# Side-chain swaps in a minibinder against a 4VR domain protein

The binder covers a surface of helices and loops on a bacterial 4-vinyl reductase (4VR) domain-containing protein, where hydrophobic patches lie among polar and charged side chains. Every structure and binding effect described here is computed, and none is measured.

Target sequence: MHGIIFSELKKFVKKHDLVWEDLLKETGIGFKHYLPINEYPDSEMNLLSQIISQKTGVGSSELLENLGEHLVPTLYEMYKTLIKPEWKTLDVIENVEETIHSVVRLKNPGAHPPSLTCHRKSPDEVVVLYSSPRKMCSVAKGITKGLARSFQERVIISEDSCMHKGDSVCRISIRTG

Starting binder, 63 residues in three helices: QSRHERKFEKFDKMALEAADVLLKKFFKDNPDGDEEEIREFLKSYEENKNNLSEFTKKLASIF

Folding the sequences together gives this model.
């Protein structure tokens, strides 16, 4: 899990008058700093999101979706040089992910398949396939919603479970118009 | 220049710009920053800028 997601989670905790250091103690993670430029175990996000969900009453999926939505301005600035001025929501989703993965494959021949892939089905539909844990699905949905808002576009997001829980590939259909 | 070299140069530029975005975000989010946390961030910032290949993998992991 990228540290930028933990940074947004810490801001959410502060808004709900919770103490971040107490949550680190209660989860057993212990004292540490989550830096937005590093990576951390997915299990730590799972532990933190569960306890925050219990204390706030906000469901874990809703929490992660909200974090993803709030990340979009920062993500847009990080990837701005890969974005063409004529692109809208579906163009960005389709092309930014593929560009990044093409570079990763060049640097790491025989690398594992990416956890997330995008397929343009039509001028108004992209399908996102991913094999990551269910909670990463919620972040991806949030990012999609935030991106659509930044382009002032309406999107319909549907998530179908195409495979079994645990080892399943999740399928997100994103439609405009 | 090969097509591979042009792709790497473009992506290295993006990675460096992303690092600068994260630098600004870190200080914006931590205006009263803990001295130890700031020191850890600046160390990691320099380490990632000196190894853009590994930093690129971290950026790809956001998705």
């Amino acid at each position: 899990m990228h540290g930028i997601i933990f940074s947004e989670l810490k801001k959410f905790v502060k808004k709900h008058d919770l103490v971040w250091e107490d949550l680190l103690k209660e989860t057993g993670i212990g004292f540490k700093h989550y830096l937005p430029i590093n990576e951390y175990p997915d299990s730590e996000m799972n532990l933190l999101s569960q306890i925050i969900s219990q204390k706030t009453g906000v469901g874990s999926s809703e929490l992660l979706e909200n974090l993803g939505e709030h990340l979009v301005p920062t993500l847009y600035e990080m990837y701005k040089t890969l974005i063409k001025p004529e692109w809208k929501t579906l163009d960005v989703i389709e092309n930014v992910e593929e560009t990044i993965h093409s570079v990763v494959r060049l640097k790491n021949p025989g690398a594992h398949p990416p956890s997330l892939t995008c397929h343009r089905k039509s001028p108004d539909e992209v399908v996102v396939l991913y094999s990551s844990p269910r909670k990463m699905c919620s972040v991806a949905k949030g990012i999609t919603k935030g991106l659509a808002r930044s382009f002032q576009e309406r999107v319909i997001i549907s998530e179908d479970s195409c495979m079994h829980k645990g080892d399943s590939v999740c399928r997100i259909s994103i439609r405009t118009g | 220049q090969s097509r591979h070299e042009r792709k790497f140069e473009k992506f290295d530029k993006m990675a460096l710009e992303a690092a600068d975005v994260l630098l600004k975000k870190f200080f914006k989010d931590n205006p009263d920053g803990d001295e130890e946390e700031i020191r850890e961030f600046l160390k990691s910032y320099e380490e990632n800028k000196n190894n853009l290949s590994e930093f690129t993998k971290k950026l790809a992991s956001i998705f």

Each variant is built on the best design so far, and its swaps carry forward only if it improves on that design. Swaps made together share one outcome.

## E37A and F55Y

Binder Glu37, in helix 2, touches target His33, and Phe55, in helix 3, rests on target Ile37. The E37A/F55Y pair is a predicted downgrade to binding. Both new residues keep those contacts, but binder Asn48 loses its hydrogen bonds to target Asn38 and the Ile37 backbone, suggesting a poorer fit along this loop.

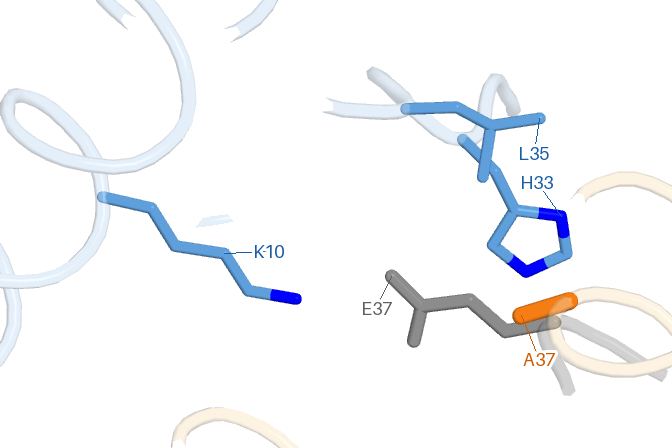
E37A near target His33 and Leu35, with the old side chain gray, the new one orange and target residues blue. Only one of the repeated predictions is pictured each time, with dashes for its possible hydrogen bonds; the text goes by what most predictions agree on, which may be fewer bonds.

## L22F and K58G

Binder Leu22, in helix 1, nestles among target Ile4, Pro36, Ile37 and Met78, while Lys58, in helix 3, hydrogen-bonds to target Asn38. L22F with K58G is expected to lower affinity sharply. Phe22 loses Ile37, and Gly58 only grazes target His2. The ring may fit poorly, and glycine both removes the hydrogen bond and tends to loosen helices.

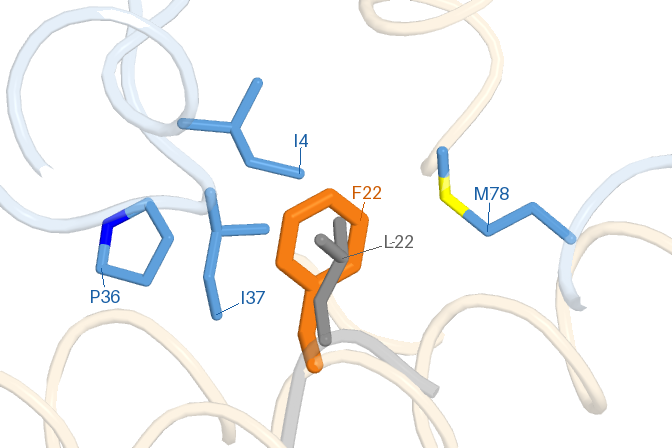
L22F among target Ile4, Pro36, Ile37 and Met78.

## V21Y and S44R

Binder Val21, in helix 1, contacts target Glu77 and Met78, and Ser44, in helix 2, hydrogen-bonds to target Asn38. The V21Y/S44R variant is a much weaker binder in the model. Tyr21 trades Met78 for target Thr74, Arg44 touches Asn38 without bonding, and binder Lys25 loses its salt bridge to target Glu8. The added bulk may displace the binder.

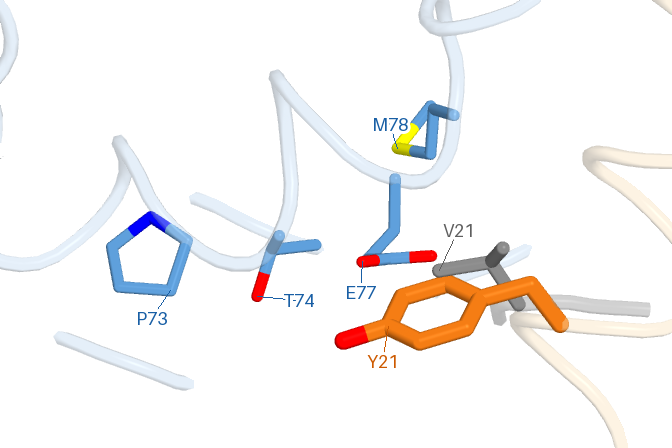
V21Y beside target Thr74, Glu77 and Met78.

## D34Y and N48M

Binder Asp34, in a loop, hydrogen-bonds to target His33, while Asn48, in helix 2, bonds to target Asn38 and the Ile37 backbone. D34Y with N48M amounts to a large predicted downgrade. Tyr34 finds no lasting partner, and Met48 keeps only nonpolar contact with Ile37. Methionine cannot reproduce an amide's hydrogen bonds, a likely part of the cost.

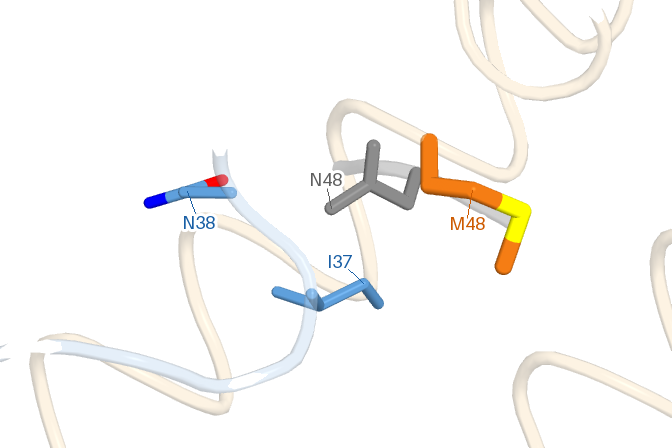
N48M beside target Ile37 and Asn38.

## E40S and T56S

Binder Glu40, in helix 2, hydrogen-bonds to target His33, and Thr56, in helix 3, brushes target Val103 and Lys107. E40S with T56S is expected to leave affinity essentially intact. Ser40 merely grazes target Leu35, and Ser56 grazes Lys107. The lost bond appears dispensable, perhaps because water can replace it. The starting design stays in place.

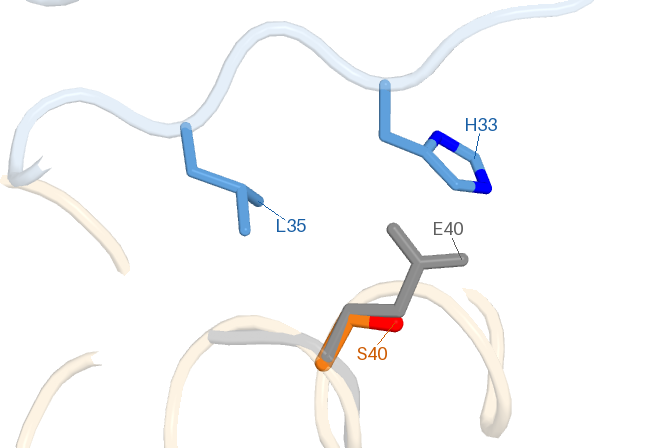
E40S near target His33 and Leu35.

## F11M and D12E

In helix 1, binder Phe11 sits against target Leu82, Ile100 and Val103, while Asp12 skims target Lys107. The F11M/D12E variant is predicted to bind about as well as the starting design, and is not adopted. Met11 covers the same patch and Glu12 keeps the negative charge, so the patch apparently does not require an aromatic ring.

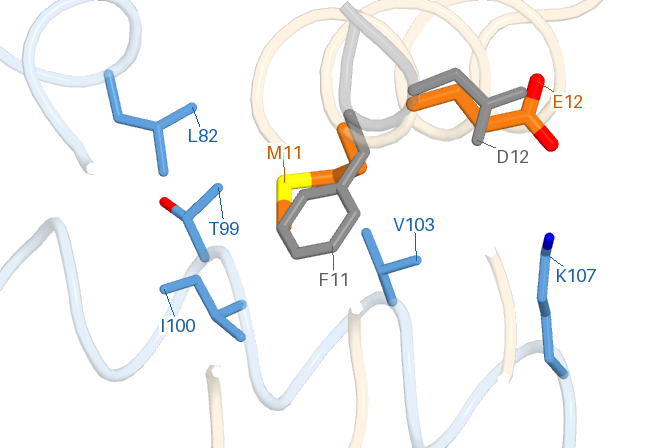
F11M and D12E with target Leu82, Ile100, Val103 and Lys107.

## D34M and I62K

Binder Asp34 hydrogen-bonds to target His33, and Ile62, in the C-terminal tail, contacts target His2 and Leu75. D34M with I62K registers as a large predicted downgrade. The modelled complex is too uncertain to assign new contacts. A charge in place of a hydrophobic contact could be costly, but that explanation is tentative.

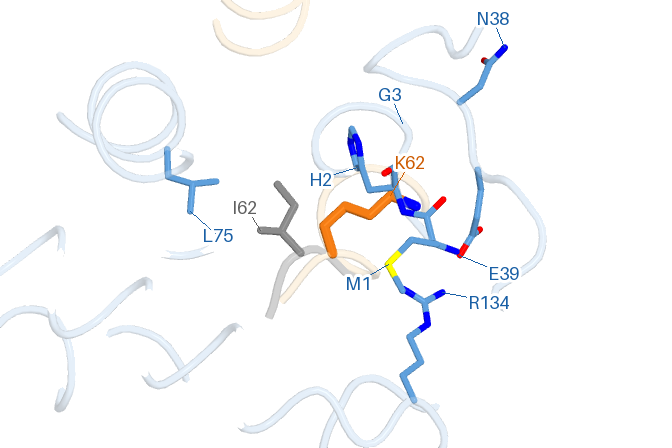
I62K near target His2, Glu39, Leu75 and Arg134.

## D34E and K57M

Binder Asp34 bonds to target His33, while Lys57, in helix 3, lightly touches target Asn108. D34E with K57M is expected to lower affinity. Met57 reaches target Val104, but Glu34 only skims His33, and binder Asn48 and Lys58 lose their hydrogen bonds to the target loop around Asn38. Those losses probably outweigh the new hydrophobic contact.

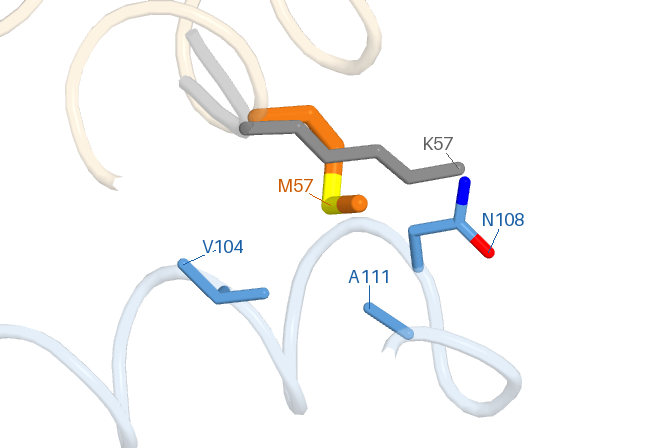
K57M beside target Val104 and Asn108.

## F11L and S53D

Binder Phe11 lies on target Leu82, Ile100 and Val103, and Ser53, in helix 3, grazes target Lys107. The F11L/S53D variant is a stronger predicted binder and becomes the best design so far. Leu11 keeps the hydrophobic contacts, and Asp53 forms a salt bridge with Lys107. That charge pairing is a plausible source of the gain, although neither swap is tested alone.

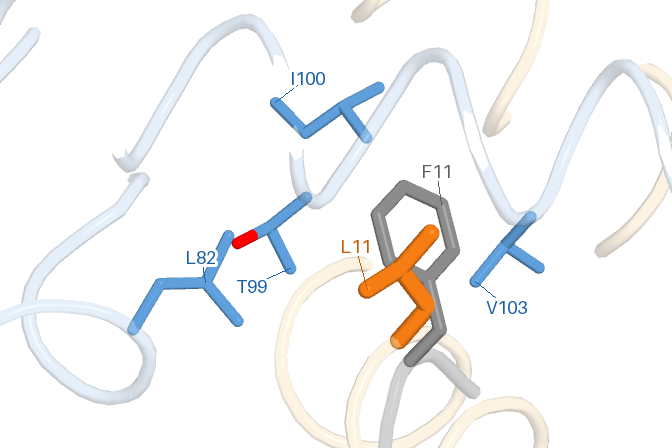
F11L against target Leu82, Ile100 and Val103.

## L23K and I38T

Binder Leu23, in helix 1, and Ile38, in helix 2, make no persistent target contact. L23K with I38T is a predicted upgrade to binding, and both swaps carry forward. The new residues also stay off the target, so direct contacts do not explain the result. The binder may settle differently: the backbones of its Ala60 and Ser61 now hydrogen-bond to target His101 and Arg134, respectively.

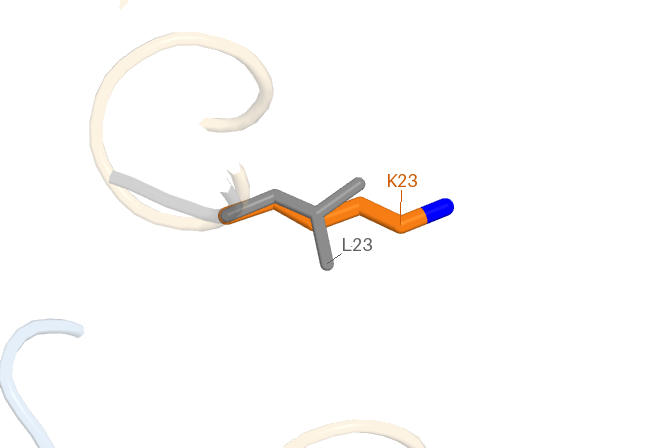
L23K, with no target residue close enough to be drawn.

## K58L and A60Y

In helix 3, binder Lys58 now lies against target Glu39, and the Ala60 backbone bonds to target His101. K58L with A60Y is expected to reduce affinity. Leu58 touches target His2, Asn38 and Glu39, while Tyr60 meets target Tyr79, Leu82 and Val103 but loses the backbone bond. Helix 1 gives up contacts on that patch, suggesting that the tyrosine competes with it for space.

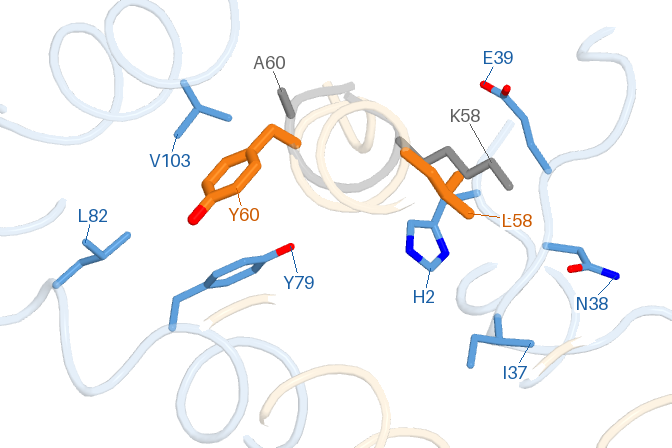
K58L and A60Y with target His2, Asn38, Glu39, Tyr79, Leu82 and Val103.

## M14I and A19I

In helix 1, binder Met14 spans target Tyr79, Leu82 and Ile100, while Ala19 brushes target Ile37. The M14I/A19I variant is predicted to bind more weakly than the best design so far. Ile19 gains firmer contact with Ile37, but Ile14 retains only Leu82. The shorter, branched side chain probably lacks methionine's reach.

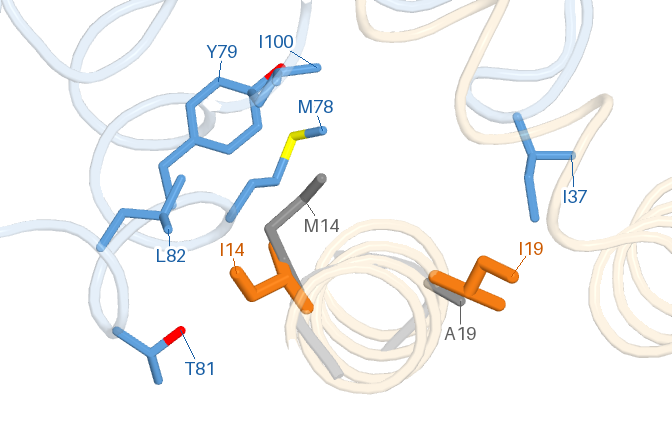
M14I and A19I with target Ile37, Tyr79, Leu82 and Ile100.

## H4E and D53S

Binder His4, in helix 1, leans on target Leu106, and Asp53 pairs with target Lys107. H4E with D53S is a computed downgrade to binding. Glu4 scarcely reaches Leu106, and Ser53 cannot form the salt bridge. The result fits a useful role for Asp53, though the swap at position 4 may contribute.

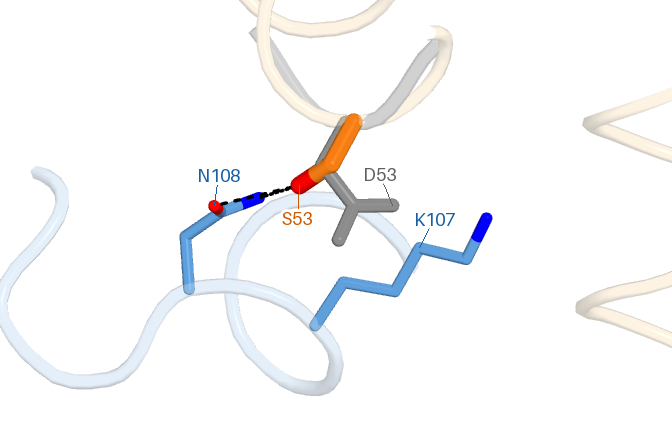
D53S near target Lys107 and Asn108.

## D12K and E17A

In helix 1, binder Asp12 now also forms a salt bridge with target Lys107, while Glu17 skims target Thr81. D12K with E17A is expected to weaken binding. Neither replacement holds a target contact. Reversing the charge at position 12 removes an attraction to Lys107 and may add repulsion.

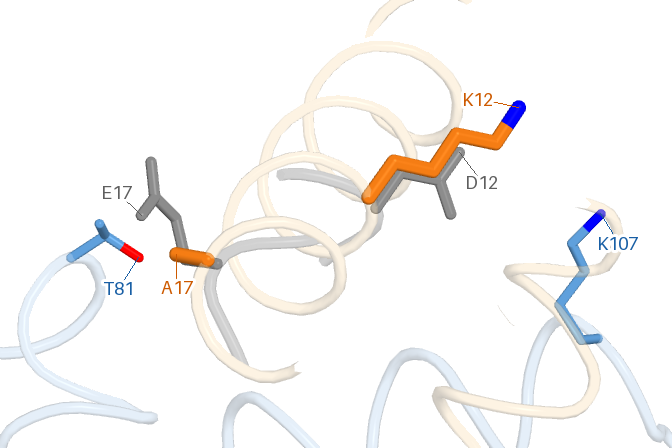
D12K and E17A near target Thr81 and Lys107.

## F41M and K58W

Binder Phe41, in helix 2, covers target Leu35, Pro36 and Ile37, and Lys58 adjoins target Glu39. The F41M/K58W variant is a far weaker predicted binder. Met41 keeps the loop contacts, whereas Trp58 leaves Glu39 for target His2, and helix 1 contacts rearrange. A bulky, uncharged ring may suit this polar spot poorly.

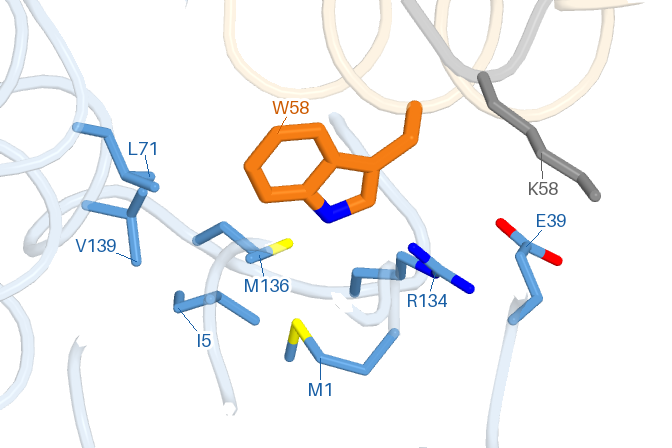
K58W near target Met1, Ile5, Glu39 and Arg134, with the old binder laid onto the new pose.

## K10R and L11A

In helix 1, binder Lys10 touches target Leu82, and Leu11 contacts target Ile100 and Val103. K10R with L11A is a predicted step down in binding. Arg10 retains Leu82, but Ala11 loses Ile100. Phenylalanine, methionine and leucine all reach that residue, so alanine is probably too small.

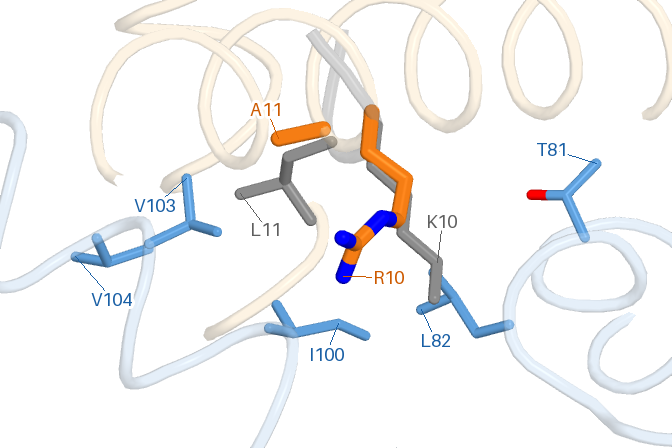
K10R and L11A with target Leu82, Ile100 and Val103.

## D53I and I62Y

Binder Asp53 pairs with target Lys107, while Ile62 now contacts target His2 and Ile5 and shares a backbone hydrogen bond with His2. D53I with I62Y is expected to cut affinity substantially. Ile53 touches Lys107 without pairing charges. Tyr62 reaches target Met1, Ile5 and Val139 and bonds to target Arg134, but loses His2. These gains apparently cannot offset the lost salt bridge and backbone bond.

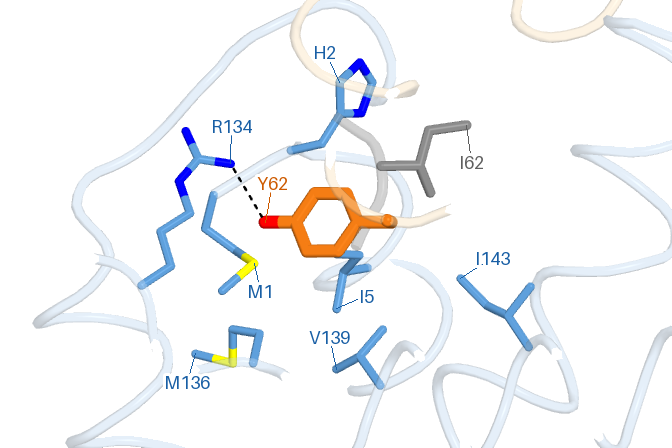
I62Y among target Met1, His2, Ile5, Arg134 and Val139, with the old binder laid onto the new pose.

## F8Q and D53W

Binder Phe8, in helix 1, lies across target Val103, Leu106 and Lys107, the last also paired with binder Asp53. The F8Q/D53W variant binds less strongly in the prediction. Gln8 hydrogen-bonds to Lys107 but leaves the hydrophobic residues, and Trp53 rests on target Val104 and Lys107. The salt bridges from binder positions 12 and 53 disappear, so both packing and charge pairing probably suffer.

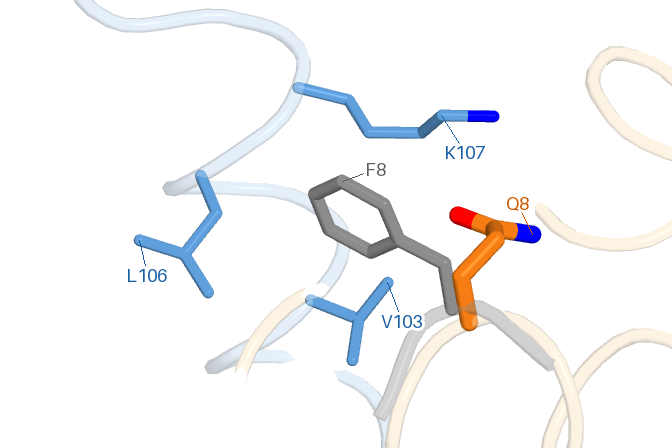
F8Q beside target Val103, Leu106 and Lys107.

## F8W and F63R

Binder Phe8 covers target Val103, Leu106 and Lys107. The terminal Phe63 now occupies a pocket of target Leu116, Tyr130, Met136, Val139, Ala140 and Ile143, its backbone bonded to Tyr130. F8W with F63R is a large predicted downgrade. Trp8 keeps its contacts, while Arg63 pairs with target Glu97 and retains only Ile143 from the pocket. Vacating that hydrophobic site is the likelier cause.

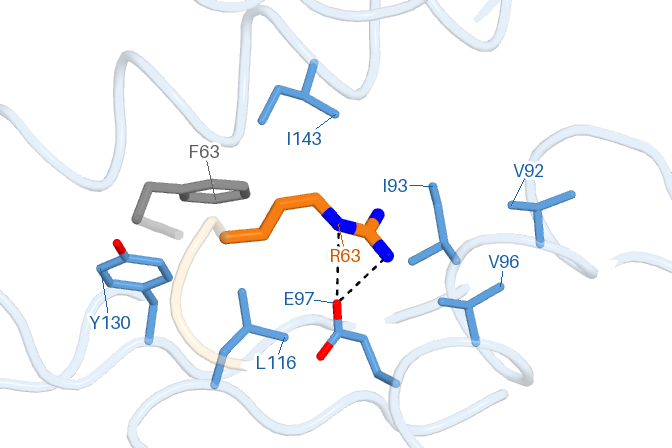
F63R with target Glu97, Leu116, Tyr130 and Ile143, the old binder laid onto the new pose.

## The final design

The best design overall carries F11L, L23K, I38T and S53D. It is predicted to bind more strongly than the starting design, and its interface is modelled with confidence.

Final sequence: QSRHERKFEKLDKMALEAADVLKKKFFKDNPDGDEEETREFLKSYEENKNNLDEFTKKLASIF

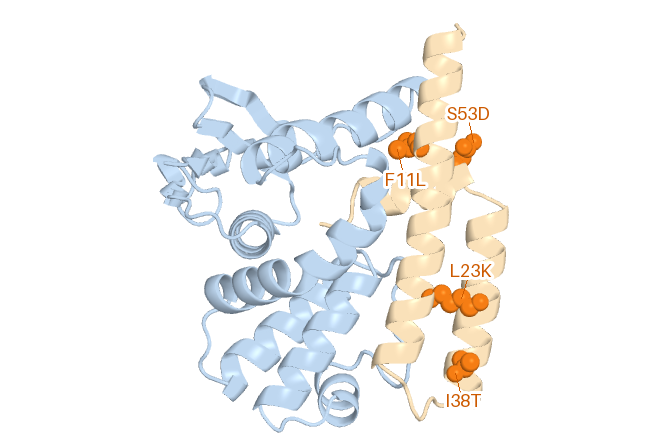
The final complex, with the target pale blue, the binder pale orange and side chains that differ from the start as orange spheres.

## What the target wants from a binder

The predictions favor well-fitted hydrophobic side chains along binder helix 1: Phe8 over target Val103 and Leu106, leucine or a similar residue at 11, a long Met14 reaching target Ile100, and compact Val21 and Leu22 against target Met78. In the binder's tail, they favor Ile62 beside target His2 and Ile5, and Phe63 in the hydrophobic pocket at target Tyr130.

The favored polar contacts are acidic binder residues at 12 and 53 facing target Lys107, Ser44 and Asn48 hydrogen-bonding to the target loop around Asn38, and Lys58 beside target Glu39. Binder positions 40 and 56 tolerate serine, and the polar pair at 23 and 38 is favored without touching the target.

Because all swaps come in pairs, these preferences remain inferences. The predictions argue against extra bulk at binder positions 21, 22, 44, 58 and 60, alanine at 11, positive charge at 12, 62 or 63, replacing Asp34 or Asp53, and any change that breaks the hydrogen bonds of Asn48.